Researcher: The target is a response regulator transcription factor from a Nitrososphaerota archaeon, possibly just one domain of it, and the binder is a nanobody.

Target sequence: MALDKPRVMIVLEDNDAITNLAGLLWLKSYEVYKASTAEECLSKISELGNRKIHVVIVSQQIALDGRAMLIVNLKRTNGETKILVVADEDTDKTKILDYGADEFTLKPISPENVADKLFMLLTREVVSDNR

Starting nanobody: QVQLQESGGGLVQAGGSLRLSCAASGSVSSSDPMGWYRQAPGKEREFVATIISARLLYYADSVKGRFTISRDNAKNTVYLQMNSLKPEDTAVYYCAVLGFSSGSTGLLAPYWGQGTQVTVSS

Predicted structure:
Amino acid sequence: MALDKPRVMIVLEDNDAITNLAGLLWLKSYEVYKASTAEECLSKISELGNRKIHVVIVSQQIALDGRAMLIVNLKRTNGETKILVVADEDTDKTKILDYGADEFTLKPISPENVADKLFMLLTREVVSDNR
Amino acid sequence: QVQLQESGGGLVQAGGSLRLSCAASGSVSSSDPMGWYRQAPGKEREFVATIISARLLYYADSVKGRFTISRDNAKNTVYLQMNSLKPEDTAVYYCAVLGFSSGSTGLLAPYWGQGTQVTVSS
Repeated sequence: MALDKPRVMIVLEDNDAITNLAGLLWLKSYEVYKASTAEECLSKISELGNRKIHVVIVSQQIALDGRAMLIVNLKRTNGETKILVVADEDTDKTKILDYGADEFTLKPISPENVADKLFMLLTREVVSDNR
Repeated sequence: QVQLQESGGGLVQAGGSLRLSCAASGSVSSSDPMGWYRQAPGKEREFVATIISARLLYYADSVKGRFTISRDNAKNTVYLQMNSLKPEDTAVYYCAVLGFSSGSTGLLAPYWGQGTQVTVSS
């Protein structure tokens, strides 16, 4: 474990979805942040300085907007940051992963399913990524 | 501005029941997660119960089956029904609401009430 609390940024359009997810993640000992747009997400990450965000949870619409500019910028400037995309059920998931997203989950958002995916992403990075 | 007012604490014998209430006012949305925490003398504040939504209710293991959290959205009030009380439940009980900070950080953090004393005699 590299840090005291994993830091997560939630980038979704639906304020109720943000609140429900954030509440559960806070109870699971995550440090939780939000942003409403790709630009706000990047700005807040820059303002956090050396307090690295470990996972960005982002809606498909925000993630893919501007030819996936958020994903591209995150991987370029914060390459260890994992990206979890909340995808529409009927989407081409291969395309999401090809842009550089690390994982996806399908709408409708289940806070428990998101928490499980976060745990897998963080555990997989710690245990397996050197091999 | 967030204001939380707890009530319903008091002295009760082991095996008894109490119902705590927390009325929220100010900039608290009925969808904001709310919960109860407690602090016994000489101990750290610990989680008791949280209601994130009507379907997302969480309890500490030490209170499961004995305590029930509920919410009246019309009154913006959260309740903690405490049954089968034990001396180890003695603590100051704090209501909390989880909100994102108003500044540029966007960090989720709790706002705390002033607390209400619960004392369970053996």

Where is the site?

Modeller: It centres on the target's helix bearing T19, A22, G23, W26 and L27, and the strand from E31 to K34. Helical residues K44, E47, L48 and E112 lie around it. Numbering runs sequentially along each chain, with no antibody scheme. All structures and binding effects here are computed, not measured.

Researcher: What does T105V do in the nanobody's CDR3?

Modeller: It is expected to hurt badly. The threonine only grazes the target's Y33 and K44, yet with valine the complex has no reliable predicted arrangement. Such light contacts don't explain so large a loss.

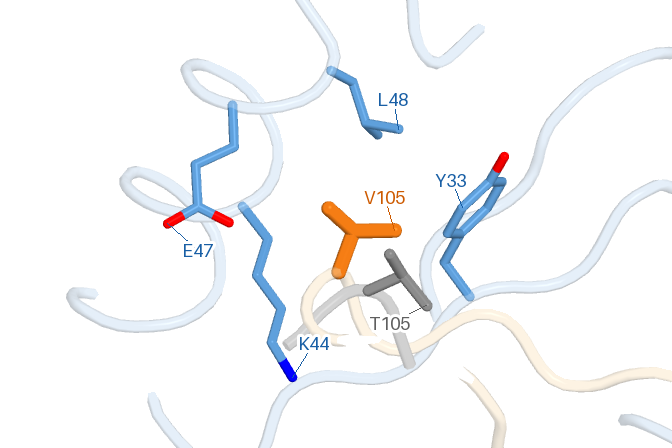
T105V beside the target's Y33, K44, E47 and L48, with the old side chain gray, the new one orange and target residues blue. Here and below, any dashes link polar atoms that lie close in one sampled model; the discussion ignores those that don't recur across predictions.

Researcher: And S104G, next door?

Modeller: That mutation is expected to help, and the variant becomes the best design so far. Serine and glycine both just brush the target's K44 and E47, so contacts don't account for the gain. Glycine may let the loop bend more comfortably.

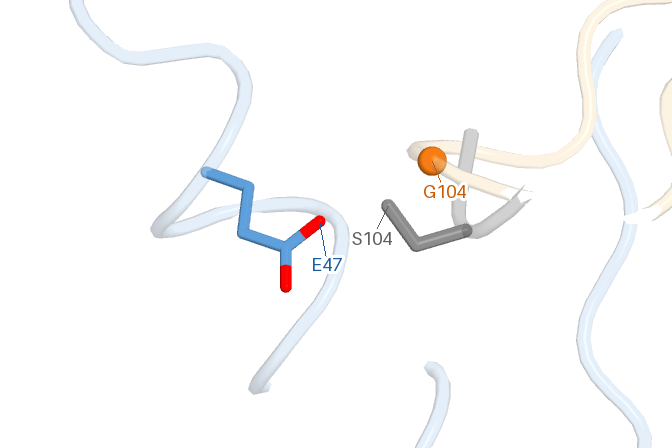
S104G near the target's E47.

Researcher: With G104 kept, what about L98I in CDR3?

Modeller: Expect it to hurt a great deal. Both side chains rest against the target's W26, and the nanobody even adds contacts, P33 with G23 and Y58 with E112. The cause is unclear, though isoleucine's branch next to the backbone may fit this spot poorly.

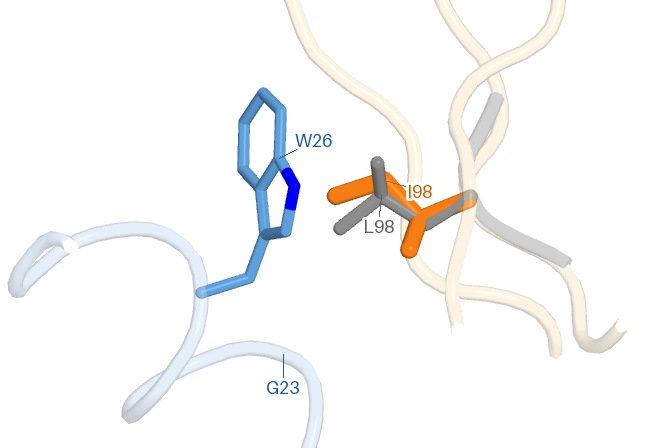
L98I with the target's G23 and W26.

Researcher: How does Y58A fare in CDR2?

Modeller: It should hurt. Tyrosine lies against the target's L24 and L27 and hydrogen-bonds to E112, while alanine scarcely reaches L27. The nanobody's framework Y37 also loses W26. Removing the ring probably leaves a hydrophobic patch poorly covered.

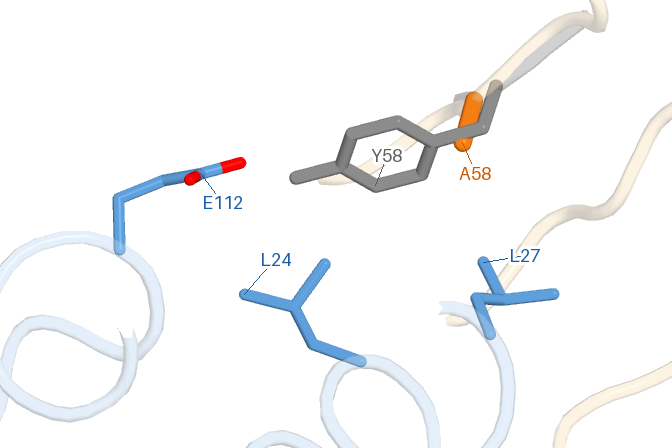
Y58A with the target's L24, L27 and E112.

Researcher: What about L107W in CDR3?

Modeller: This is expected to hurt severely. Tryptophan still meets the target's E31 and Y33, as leucine does, but the binder shifts. Its G106 loses a backbone hydrogen bond to K34, T105 leaves Y33, and L108 loses its packing against V32. The bulky ring seems to pry the loop from the strand.

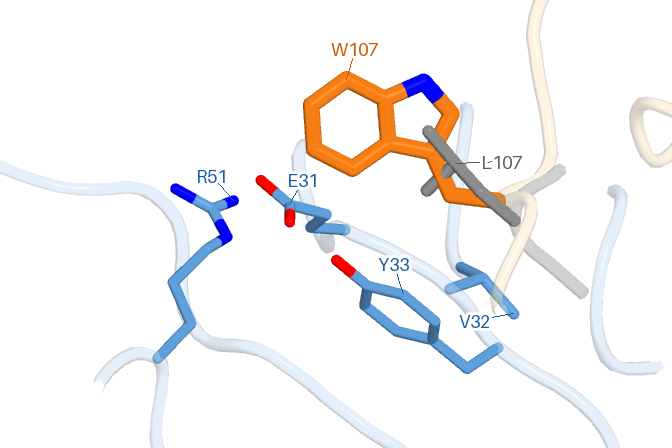
L107W with the target's E31, V32, Y33 and R51.

Researcher: And L108D, one residue along?

Modeller: The prediction is that it hurts heavily. Leucine nestles among the target's A22, W26 and V32 and pairs its backbone with V32. With aspartate, no dependable binding mode emerges, plausibly because a charge is costly to bury in that greasy pocket.

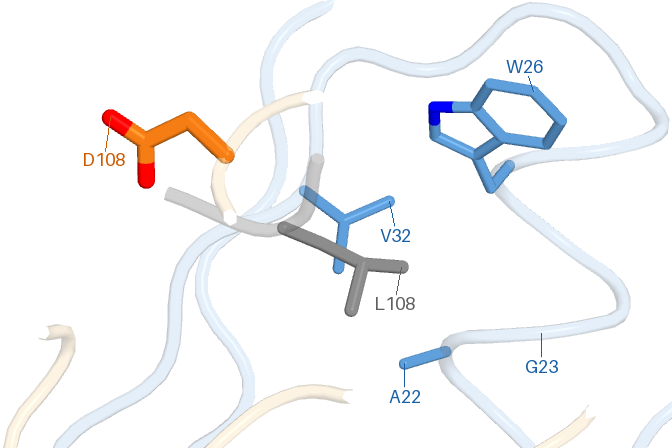
L108D, laid onto the earlier design's pose, with the target's A22, G23, W26 and V32.

Researcher: What happens with F100P, also in CDR3?

Modeller: It is expected to hurt sharply. Phenylalanine bridges the target's helix and strand, touching I18, A22, V32, Y33 and K34, whereas proline keeps no lasting contact. The nanobody's L108 trades A22 and W26 for K34. New contacts from P33 to G23 and L98 to A22 apparently cannot replace the ring.

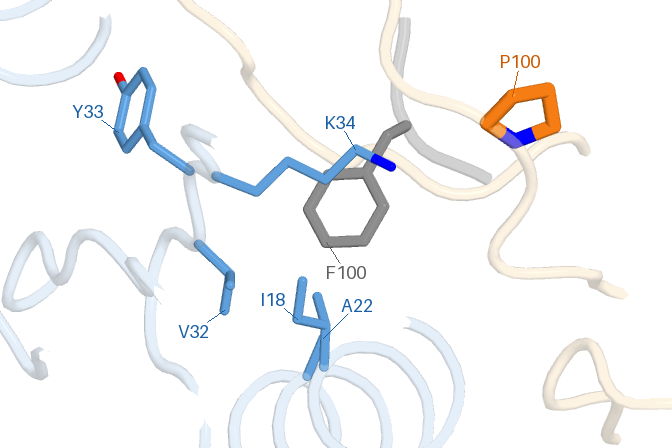
F100P with the target's I18, A22, V32, Y33 and K34.

Researcher: What about T50G/L98E, in CDR2 and CDR3?

Modeller: Together they are expected to hurt greatly. Beforehand, T50 skims the target's L27 and L98 leans on W26; afterwards, the binder's placement is uncertain. A charge against tryptophan is a plausible culprit, but the two mutations can't be separated here.

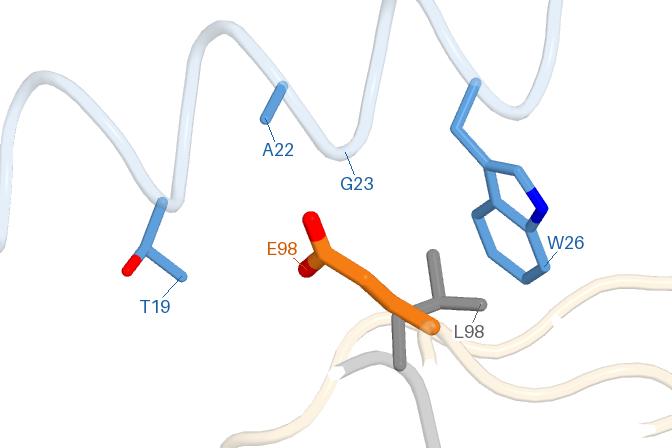
L98E with the target's T19, A22, G23 and W26.

Researcher: And P110M, late in CDR3?

Modeller: That should hurt considerably. Proline sits against the target's W26, and the methionine variant has no trustworthy docked structure. Methionine is hydrophobic too, so proline's compact ring or its restraint on the backbone may be what matters.

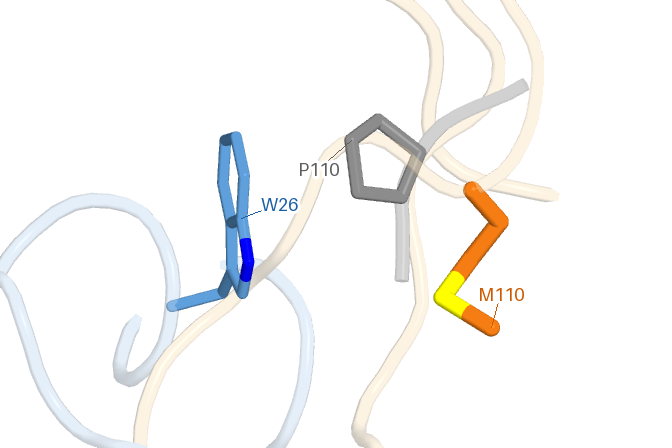
P110M, laid onto the earlier design's pose, with the target's W26.

Researcher: What does L107E do?

Modeller: It is expected to help, and joins S104G in the best design so far. Glutamate keeps leucine's contacts with the target's E31 and Y33. However, it puts like charges close together at E31, and the nanobody's G106 loses its backbone bond to K34, so the contacts don't explain the improvement. Perhaps this position is exposed enough to suit a flexible polar side chain.

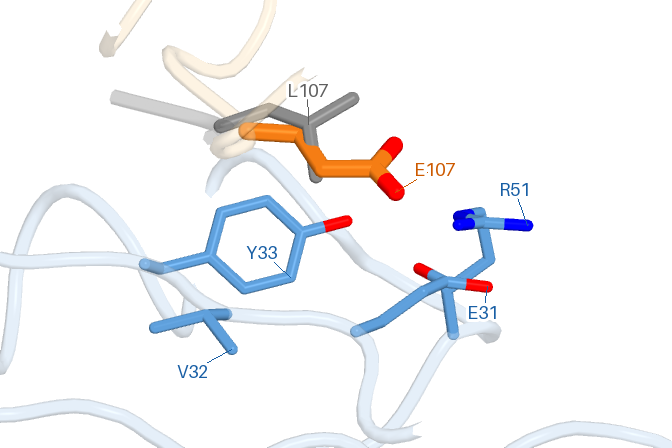
L107E with the target's E31, V32, Y33 and R51.

Researcher: On that background, what about L57I/T105V?

Modeller: The pair is expected to help, and both are carried forward. Neither residue at CDR2 position 57 holds a consistent target contact. T105 by now touches the target's Y33 and L48; valine keeps those, adds K44 and E47, and hydrogen-bonds through its backbone to K44. That suggests a snugger fit, but neither mutation can take sole credit. T105V alone was very damaging in the starting design, so its effect seems to depend on the surrounding sequence.

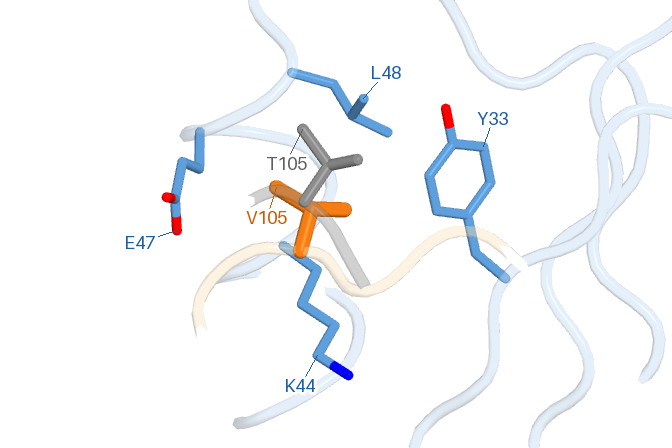
T105V with the target's Y33, K44, E47 and L48.

Researcher: How about Y58F?

Modeller: It is predicted to hurt. The ring still covers the target's L24 and L27, and the nanobody's T50 gains contact with L27, but the hydrogen bond to E112 goes. Since only the hydroxyl is removed, that bond probably contributes.

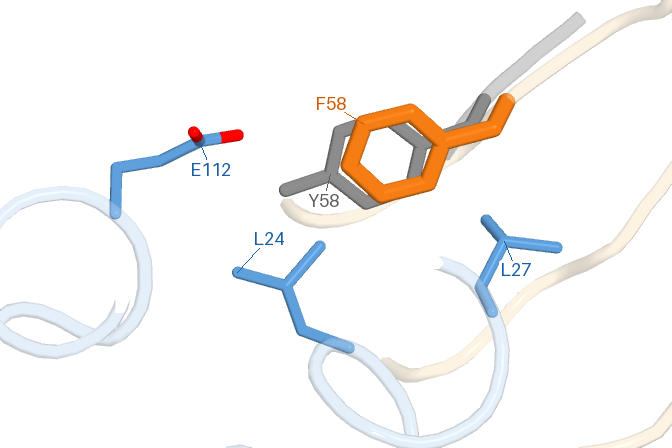
Y58F with the target's L24, L27 and E112.

Researcher: And P33V/G104V, in CDR1 and CDR3?

Modeller: Expect this combination to hurt. Proline sits against the target's T19, while its replacement only lightly touches T19 and G23. Valine at 104 makes fuller contact with E47 than glycine does. Looser CDR1 packing or lost CDR3 flexibility could be responsible; this variant can't say which.

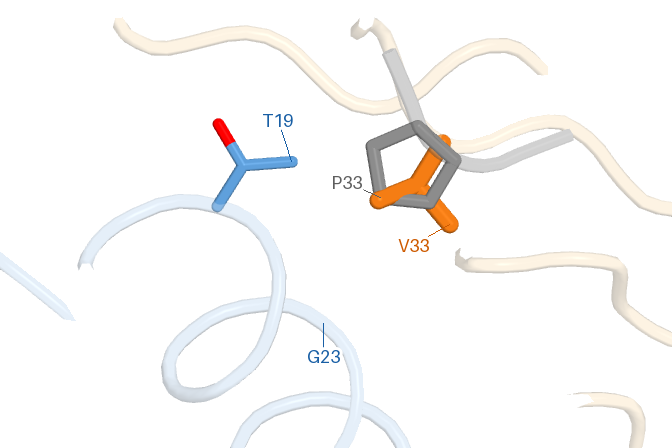
P33V with the target's T19 and G23.

Researcher: What does L108F do?

Modeller: It is expected to make little difference, so leucine stays. Phenylalanine retains the target's A22, W26 and V32, including the backbone bond, and also reaches G23. The pocket seems to accept a larger hydrophobic group without rewarding it.

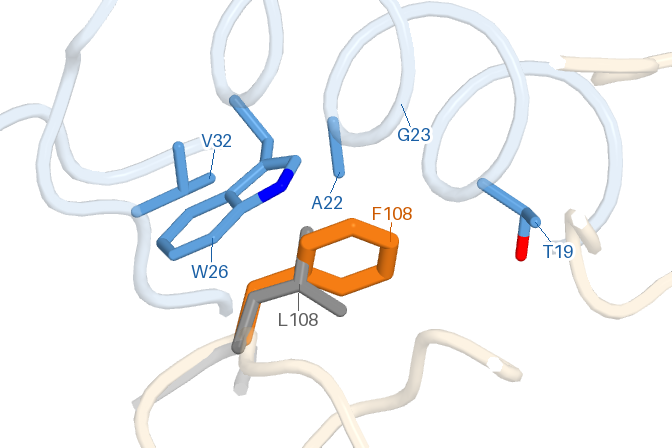
L108F with the target's T19, A22, G23, W26 and V32.

Researcher: And V105F?

Modeller: That one should hurt. Phenylalanine still touches the target's Y33, E47 and L48, but gives up valine's packing and backbone hydrogen bond with K44. The ring may be too big to let the loop settle close to that helix.

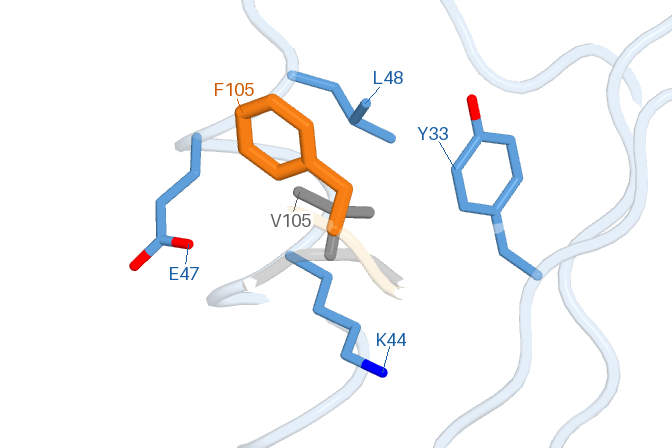
V105F with the target's Y33, K44, E47 and L48.

Researcher: What about L98V?

Modeller: It is expected to hurt markedly. Valine touches the target's W26 just as leucine does, so the contacts give no explanation. Like isoleucine, it branches next to the backbone, suggesting that leucine's particular shape matters.

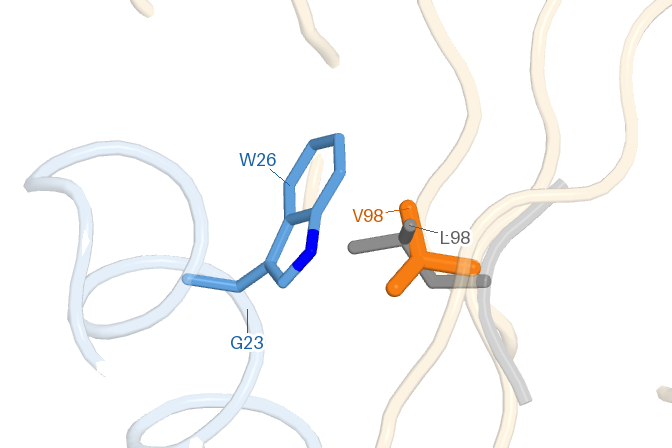
L98V with the target's G23 and W26.

Researcher: How does F100V fare?

Modeller: It should hurt substantially. Of phenylalanine's broad reach across helix and strand, only a faint touch on the target's K34 remains. The nanobody's V105 loses E47 and its bond to K44, and L108 swaps A22 for K34, while P33 gains G23. As with proline, a smaller residue here seems to unsettle the rest of the loop.

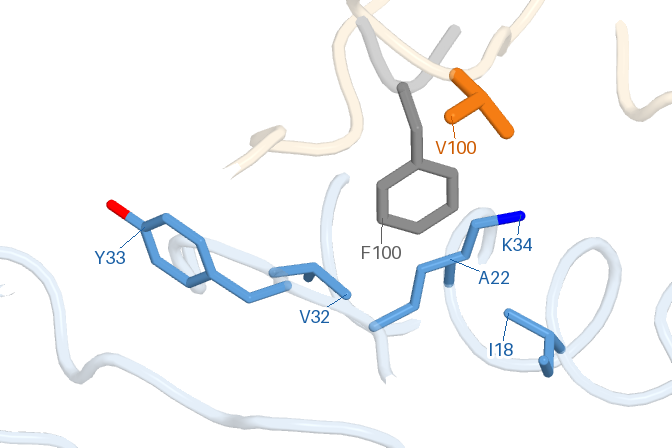
F100V with the target's I18, A22, V32, Y33 and K34.

Researcher: And L108G?

Modeller: This is expected to hurt drastically. Glycine removes the side chain lodged among the target's A22, W26 and V32, and no convincing complex is predicted. Taken with aspartate and phenylalanine, this implies the pocket needs hydrophobic filling.

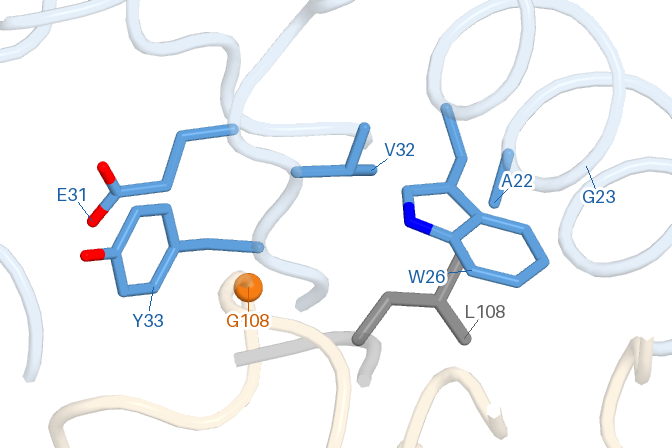
L108G with the target's A22, G23, W26, E31, V32 and Y33.

Researcher: Which design is best overall?

Modeller: The one carrying L57I/S104G/T105V/L107E. It is predicted to bind far better than the starting nanobody, with a confidently modelled interface.

Final nanobody: QVQLQESGGGLVQAGGSLRLSCAASGSVSSSDPMGWYRQAPGKEREFVATIISARLIYYADSVKGRFTISRDNAKNTVYLQMNSLKPEDTAVYYCAVLGFSSGGVGELAPYWGQGTQVTVSS

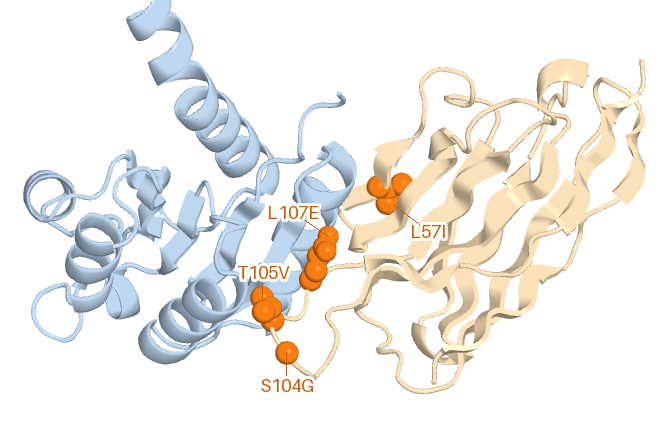
The whole final complex, with the target pale blue, the binder pale orange and side chains that differ from the start as orange spheres.

Researcher: So what does this target want from a binder?

Modeller: The predictions favor hydrophobic cover for its helix and the groove beside the strand. The binder's Y37, L98, L108 and P110 surround the target's W26, with leucine preferred at 98, proline at 110, and leucine or phenylalanine at 108, whose backbone pairs with V32. Position 100 favors a large ring spanning helix and strand. Position 58 favors tyrosine, covering L24 and L27 while bonding to E112. The binder's P33, F47, I52 and L56 complete the cover along the helix, though none is varied alone.

Toward the target's Y33 and K44, the predictions favor glycine at binder position 104, glutamate at 107 and, in that setting alongside I57, a compact valine at 105. They argue against large rings at 105 or 107, isoleucine or valine at 98, shrinking 58 or 100, and putting a charge or a gap in the pocket beside W26.